# Redesigning a minibinder against a Bacillales (2Fe-2S)-binding protein

Target, a (2Fe-2S)-binding protein from Bacillales: MPTITYLTSGKSIEVGTEANLLRTSIRHGGEVPFKCGGGLCGTCRVKVVEGRENLSKVMRKEVDRIGREQIEEGYRLACQTFVNGDVTLVWGTDAESLPQPASSTRLANGRESAQPLSR

Starting minibinder, 77 residues: NMLLRLIEVTENYTRAAERGEKTEIYFKEFERIWDRAPELKEVMADATAEAARENPDFESDAEIARSIAIHLRRELQ

Predicted complex (target, then binder):
């Protein structure tokens, strides 16, 4: 069963597939921000730090509300988003302090054919 | 009846959006509903999720809000 981790509040909950991120937060004390509940104000914006591939496709209304740039940074509207696998979410200052969700820290097999540059 | 109030605010939002009028004032009305009847947060989230699932191609806030109001009215039945 998928696990939703609301990392900012420290909650982790097993759910069925197609569970809604905001509905689950309300039922289980996930504490995702909530103002209008309808996707109309953008307050339920969360950043996906892991598991973007396990979420329902980005809705046109999400792009209209929060912008394509934030979608590319990993933001979604929780009220419009459903899960089909494990996902980890942050919001607020936790989300603002994170870069793009893809941060490579693992060691490759040690060959230096491609080199990240520290600048 | 706070459910009736929630439906009214959602429908007023819909009409303002259809007319091209400012809609931000309705967000304070939603907040007042949550303060007085927090159980309606889940009702609103359910209606929103059903509207999103049924209508992935909606392009306007008015279309979205109208669909939400339809689902909310089912809770009156």
């Amino acid at each position: 069963m998928p696990t939703i981790t609301y990392l900012t509040s420290g909650k982790s909950i097993e759910v069925g597939t197609e569970a809604n991120l905001l509905r689950t937060s309300i039922r289980h004390g996930g504490e995702v921000p909530f103002k209008c509940g309808g996707g109309l104000c953008g307050t339920c914006r969360v950043k996906v730090v892991e598991g973007r591939e396990n979420l329902s496709k980005v809705m046109r209304k999400e792009v209209d509300r929060i912008g394509r740039e934030q979608i590319e940074e990993g933001y979604r509207l929780a009220c419009q988003t459903f899960v089909n696998g494990d996902v980890t979410l942050v919001w607020g200052t936790d989300a603002e302090s994170l870069p793009q969700p893809a941060s490579s820290t693992r060691l490759a097999n040690g060959r230096e054919s491609a080199q990240p540059l520290s600048r | 009846n706070m459910l009736l109030r929630l439906i009214e605010v959602t429908e007023n939002y819909t009409r303002a959006a259809e007319r091209g009028e400012k809609t931000e004032i309705y967000f304070k009305e939603f907040e007042r509903i949550w303060d007085r009847a927090p159980e309606l947060k889940e009702v609103m989230a359910d209606a929103t999720a059903e509207a999103a699932r049924e209508n992935p191609d909606f392009e306007s806030d008015a279309e979205i809000a109208r669909s939400i109001a339809i689902h909310l009215r089912r809770e009156l039945q």

The site centred on the target's glycine-rich loop, F34 to C41, which all four binder helices touched. Binder helix 3 also ran past target R23, I26, R27 and F82, while acidic residues further along the binder met target R60 and R65. All structures and binding changes described here are computational predictions, not experimental observations.

## Trial 1: T48V/R53L

T48V/R53L was predicted to bind about as well as the start, which remained the running best. V48 lost threonine's hydrogen bond to the target G37 backbone and rested against target G38 and C79. L53 still touched target F82 but gave up the hydrogen bond and salt bridge to target E18. These polar links therefore seemed dispensable, at least in this combination.

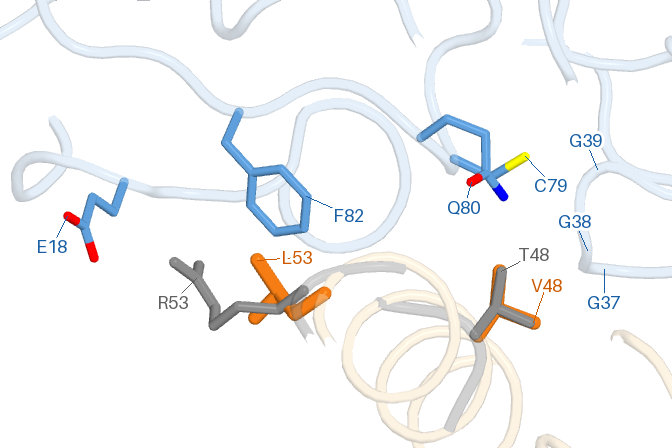
T48V/R53L near target E18, G37, G38, C79 and F82, with old side chains in gray, new ones in orange and target residues in blue. Throughout, dashed lines are the polar contacts of just the one model drawn; a bond that most other predictions lack is treated as absent in the text.

## Trial 2: F27N/E42Q

F27N/E42Q left predicted binding essentially unchanged and was not kept. F27 had covered target C36, L40 and C41, whereas N27 reached only target K35. Q42 traded a salt bridge with target R27 for a hydrogen bond to its backbone and packing against target I26 and R27. Gains elsewhere, including a salt bridge from binder E50 to target R23, may have offset the lost ring.

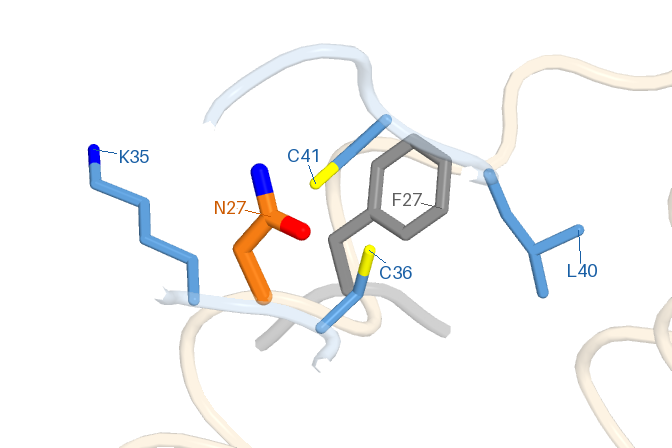
F27N beside target K35, C36, L40 and C41.

## Trial 3: T48G/I64L

T48G/I64L was predicted to bind better and became the running best. G48 only grazed the target loop, giving up the hydrogen bond to target G37. L64 kept target L40 and exchanged target K61 for G39. Elsewhere, binder A52 reached target F82, and binder P56 formed a backbone hydrogen bond with target R60. Removing a side chain may have let helix 3 settle against the loop, although either replacement could have been responsible.

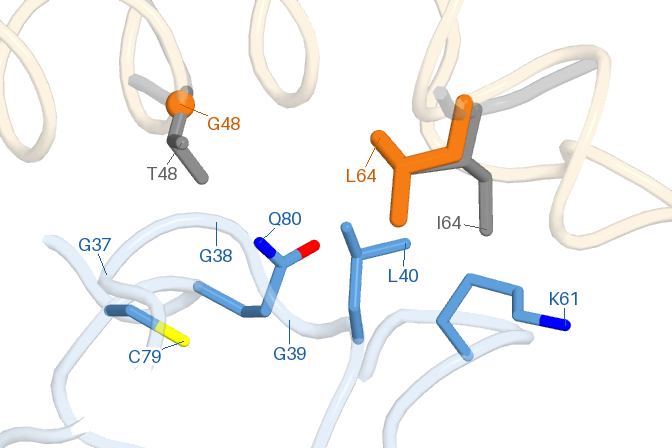
T48G/I64L around target G37, G38, G39, L40 and K61.

## Trial 4: F27Y/E59Y

Predicted binding was worse with F27Y/E59Y, so the pair was dropped. Y27 retained target K35 and C41 but lost target C36 and L40. Y59 made no lasting contact where glutamate had paired with target R60, and binder P56 and D57 also lost their polar links to that arginine. Either region could explain the decline.

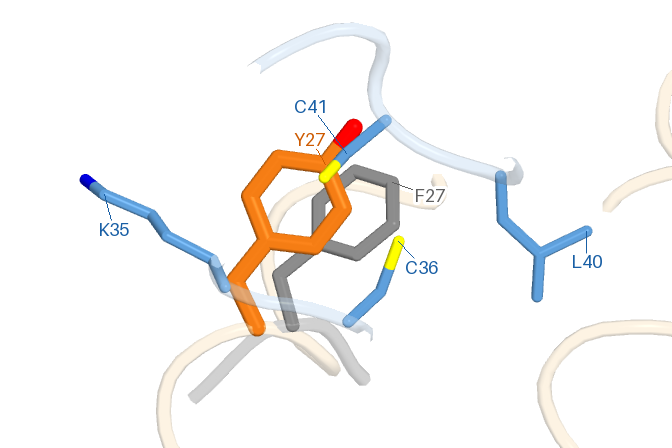
F27Y beside target K35, C36, L40 and C41.

## Trial 5: A45L/D61R/A65V

A45L/D61R/A65V was predicted to bind far worse and was discarded. The variant could not be placed reliably, leaving only the old contacts as clues. A45 had sat against target R23, A65 against target L40, and D61 had formed salt bridges with target K61 and R65. Crowding at the alanine positions and charge repulsion at 61 were both plausible.

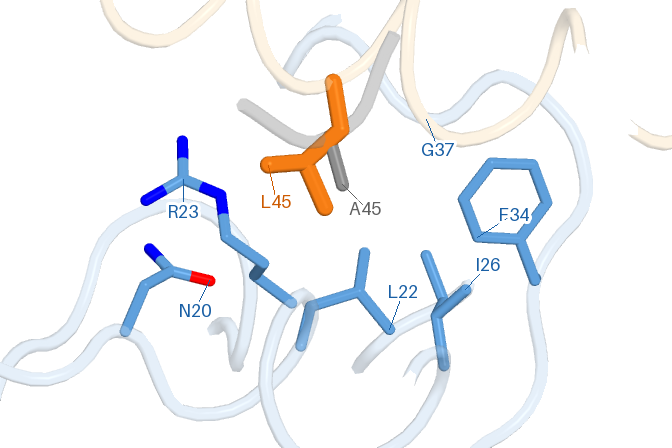
A45L among target N20, L22, R23, I26 and F34.

## Trial 6: E21K/M44Y/R53E

E21K/M44Y/R53E also gave far worse predicted binding and was rejected. Binder position 21 had no stable target contact before or after. Y44 extended methionine's contact with target C36 to G37 and G38, while E53 kept target F82 but lost target E18. A rigid ring against the loop, or an acid near another acid, may have outweighed the added packing.

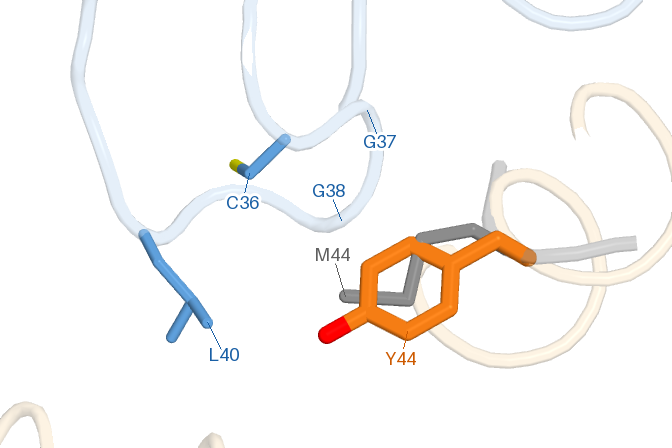
M44Y against target C36, G37, G38 and L40.

## Trial 7: R53H/E59K

The R53H/E59K variant was expected to bind worse than the running best, which stayed in place. H53 held target F82 but no longer bonded to target E18. K59 merely brushed target R60 and D64, and binder P56 and D57 lost their links to target R60. Reversing a charge beside that arginine probably unsettled the binder loop, though the histidine may have contributed.

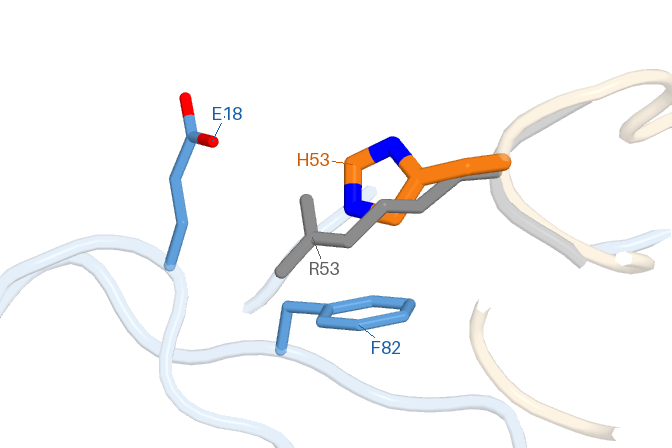
R53H with target E18 and F82.

## Trial 8: A45L/A65K

With A45L/A65K, modelled binding was far worse, and neither replacement was kept. No dependable bound arrangement emerged. The alanines facing target R23 and L40 had again been enlarged, this time with binder D61 intact, suggesting that at least one of them had little spare room.

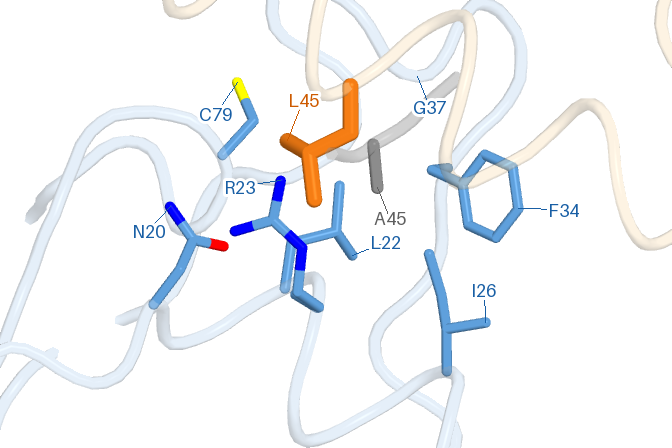
A45L near target N20, R23, I26, F34 and C79.

## Trial 9: M44F/S60V/D61W

M44F/S60V/D61W was set aside with far worse predicted binding. Its position on the target was too uncertain to assign contacts. M44 had touched target C36, and S60 had only skimmed target K61. Tryptophan could not reproduce D61's salt bridges to target K61 and R65, and the new aromatic bulk may also have been hard to accommodate.

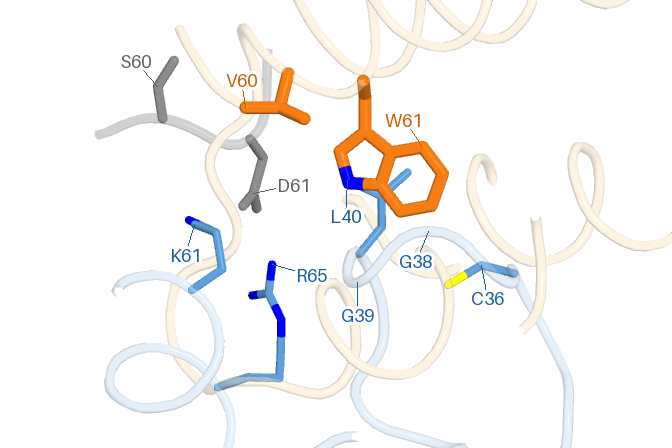
S60V/D61W laid onto the earlier design's pose, near target L40, K61 and R65.

## Trial 10: D57S/E59D/I68N

D57S/E59D/I68N was predicted to bind worse and was not carried forward. Both S57 and D59 lost their salt bridges to target R60. Aspartate preserved the charge at 59, so reach may have mattered too. N68 replaced nonpolar packing against target G38 with a hydrogen bond to its backbone, which did not rescue the combination.

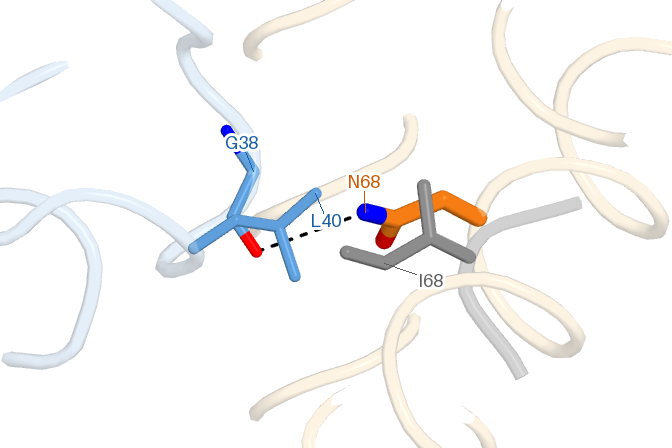
I68N beside target G38 and L40.

## Trial 11: G48D/A49E

G48D/A49E made predicted binding far worse and was dropped. There was no trustworthy complex to inspect. G48 had lain close to target G37, G38 and Q80, and A49 against target N20 and F82. Carboxylates there would probably have needed extra space and been costly to strip of water.

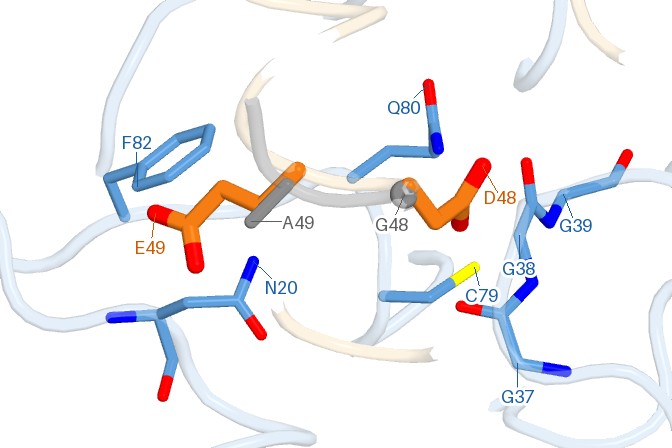
G48D/A49E laid onto the earlier design's pose, near target N20, G37, G38, Q80 and F82.

## Trial 12: K41Q/M44L/D61L

The prediction for K41Q/M44L/D61L was far worse binding, leaving the running best unchanged. Q41 kept target F34 but lost target I26, and L44 still met target C36. L61 touched target R65 without either of aspartate's salt bridges. Losing that charge pairing was a likely cost, though helix 2 also shed contacts with the target loop.

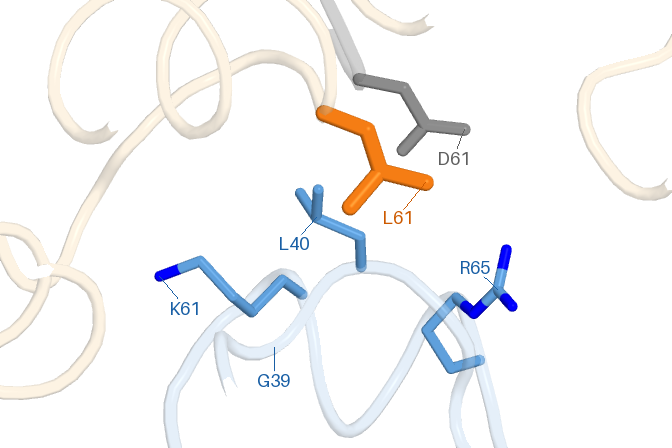
D61L near target G39, L40, K61 and R65.

## Trial 13: G48T/E59R

G48T/E59R was computed to bind worse and was rejected. Threonine restored the hydrogen bond to target G37, but binder L64 lost target G39. R59 put a positive charge beside target R60 in place of a salt bridge. That likely repulsion prevented a clean comparison of threonine with glycine.

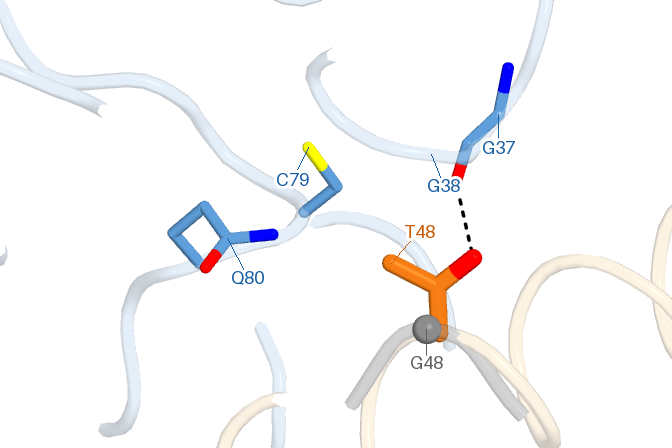
G48T against target G37, G38, C79 and Q80.

## Trial 14: E42Y/G48Q

Far worse predicted binding ruled out E42Y/G48Q. Y42 lay against target I26 and R27 but gave up salt bridges to target R23 and R27. Q48 hydrogen-bonded to target N20 and touched target G37, G38 and C79. Despite these new contacts, glutamine may have propped helix 3 away from its preferred position.

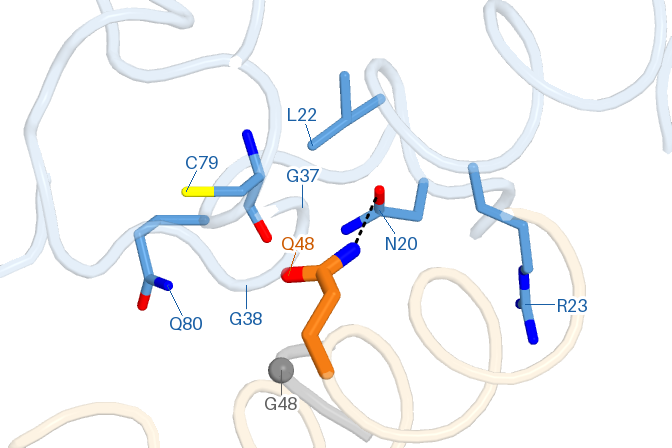
G48Q among target N20, G37, G38, C79 and Q80.

## Trial 15: W34Y/E42I

W34Y/E42I was predicted to bind worse and was not adopted. Y34 stayed against target F34, but its hydrogen bond moved from the backbone of target K35 to that of C36. I42 exchanged salt bridges for packing against target R23, I26 and R27, and binder D57 lost target R60. The smaller ring at 34 may have shifted the fit, though it was not tested alone.

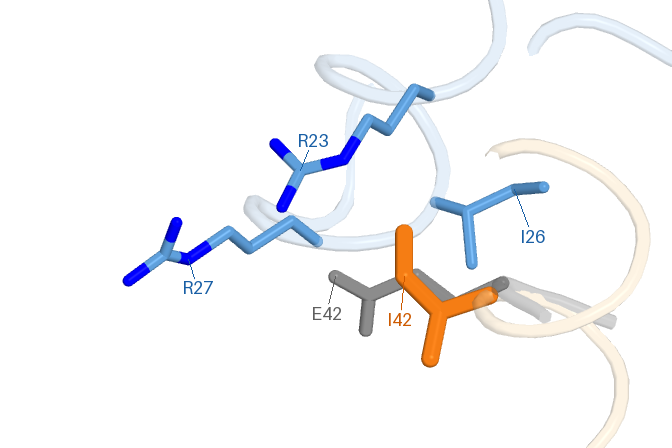
E42I beside target R23, I26 and R27.

## Trial 16: E42I/A52F/P56D

E42I/A52F/P56D was predicted to bind better and became the running best. I42 again lay against target R23, I26 and R27, where the arginines' carbon chains offered nonpolar surface. F52 extended alanine's contact with target F82 to M59 and Q80. D56 kept target M59 and traded the backbone bond to target R60 for a salt bridge with target K57. Since E42I had also appeared in a losing pair, its partners seemed to decide the outcome.

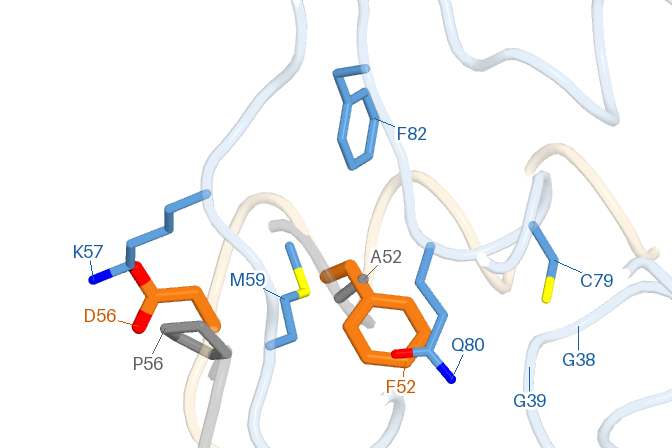
A52F/P56D near target K57, M59, Q80 and F82.

## Trial 17: F27K/W34A

Modelled binding became far worse with F27K/W34A, which was discarded. K27 only grazed target L40, where phenylalanine had covered target C36, L40 and C41. A34 lost both target F34 and the hydrogen bond to the target K35 backbone. Because F27N had been tolerated in trial 2, the missing tryptophan was the stronger suspect, although lysine's charge could also have hurt.

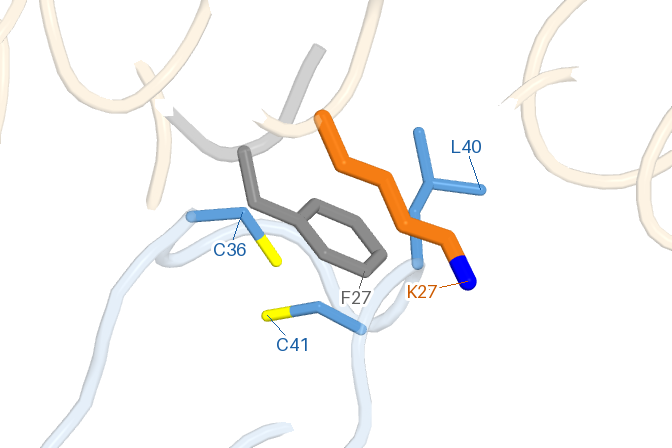
F27K beside target C36, L40 and C41.

## Trial 18: D61T/L64M/A65E

D61T/L64M/A65E was expected to bind far worse and was not kept. T61 lost the salt bridges to target K61 and R65. M64 left target G39 and L40 for K61, and E65 scarcely reached target L40. Helix 4 thus lost charge pairing and nonpolar packing together, either of which could have mattered.

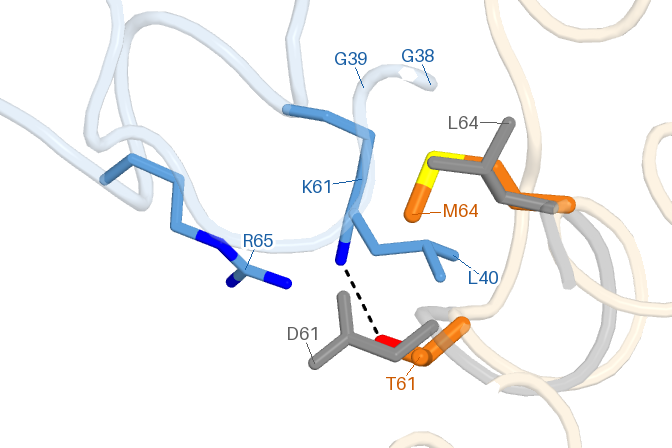
D61T/L64M near target G39, L40, K61 and R65.

## Trial 19: A65G/R74K

A65G/R74K gave better predicted binding and was carried forward. G65 had less contact with target L40 than alanine had, and binder position 74 made no persistent contact in either form. Binder Y13 gained a hydrogen bond to the target L40 backbone and binder F52 reached target G39, while binder F27 lost target C36. Extra room at 65 may have helped, but the contacts did not clearly explain the gain: the same Y13 bond had appeared in losing variants.

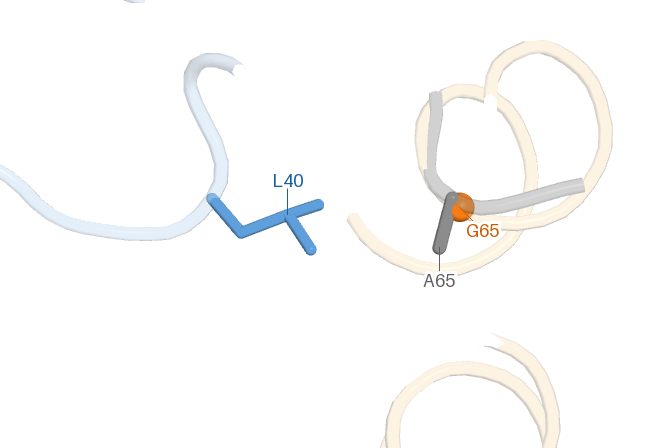
A65G beside target L40.

## The resulting design

The overall best carried E42I/T48G/A52F/P56D/I64L/A65G/R74K. It was predicted to bind far better than the start, with a confidently modelled interface.

Final sequence: NMLLRLIEVTENYTRAAERGEKTEIYFKEFERIWDRAPELKIVMADAGAEAFRENDDFESDAELGRSIAIHLRKELQ

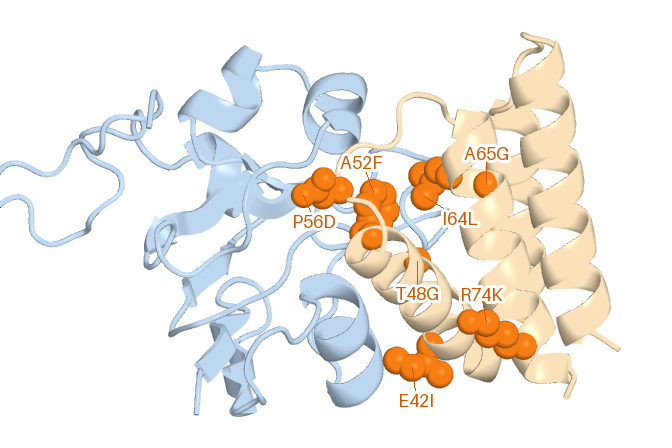
The whole final complex, with the target in pale blue, the binder in pale orange and side chains that differ from the start as orange spheres.

## What this target wants from a binder

The predictions favored small residues facing the target's glycine-rich loop, surrounded by larger nonpolar ones. Replacements always came in groups, so individual preferences remain inferences. The best design had glycine at binder positions 48 and 65 and kept alanine at 45 and 49. Binder Y13, F27, F30, M44, L64 and I68 enclosed the loop, and binder W34 supplied both packing and a hydrogen bond to its backbone.

At the edges, the predictions favored an aromatic ring at binder 52 against target M59, Q80 and F82, and accepted isoleucine at 42 beside target I26. They also favored acids facing the basic patch: binder D56 with target K57, binder D57 with target R60, and binder D61 with target K61 and R65. Every variant replacing binder E59 fared worse, although it had no steady contact in the final complex.

The changes to avoid, by these predictions, were added bulk at binder 45, 48, 49 or 65, loss of W34 or M44, and neutral or positive replacements for the acids facing the target's basic patch.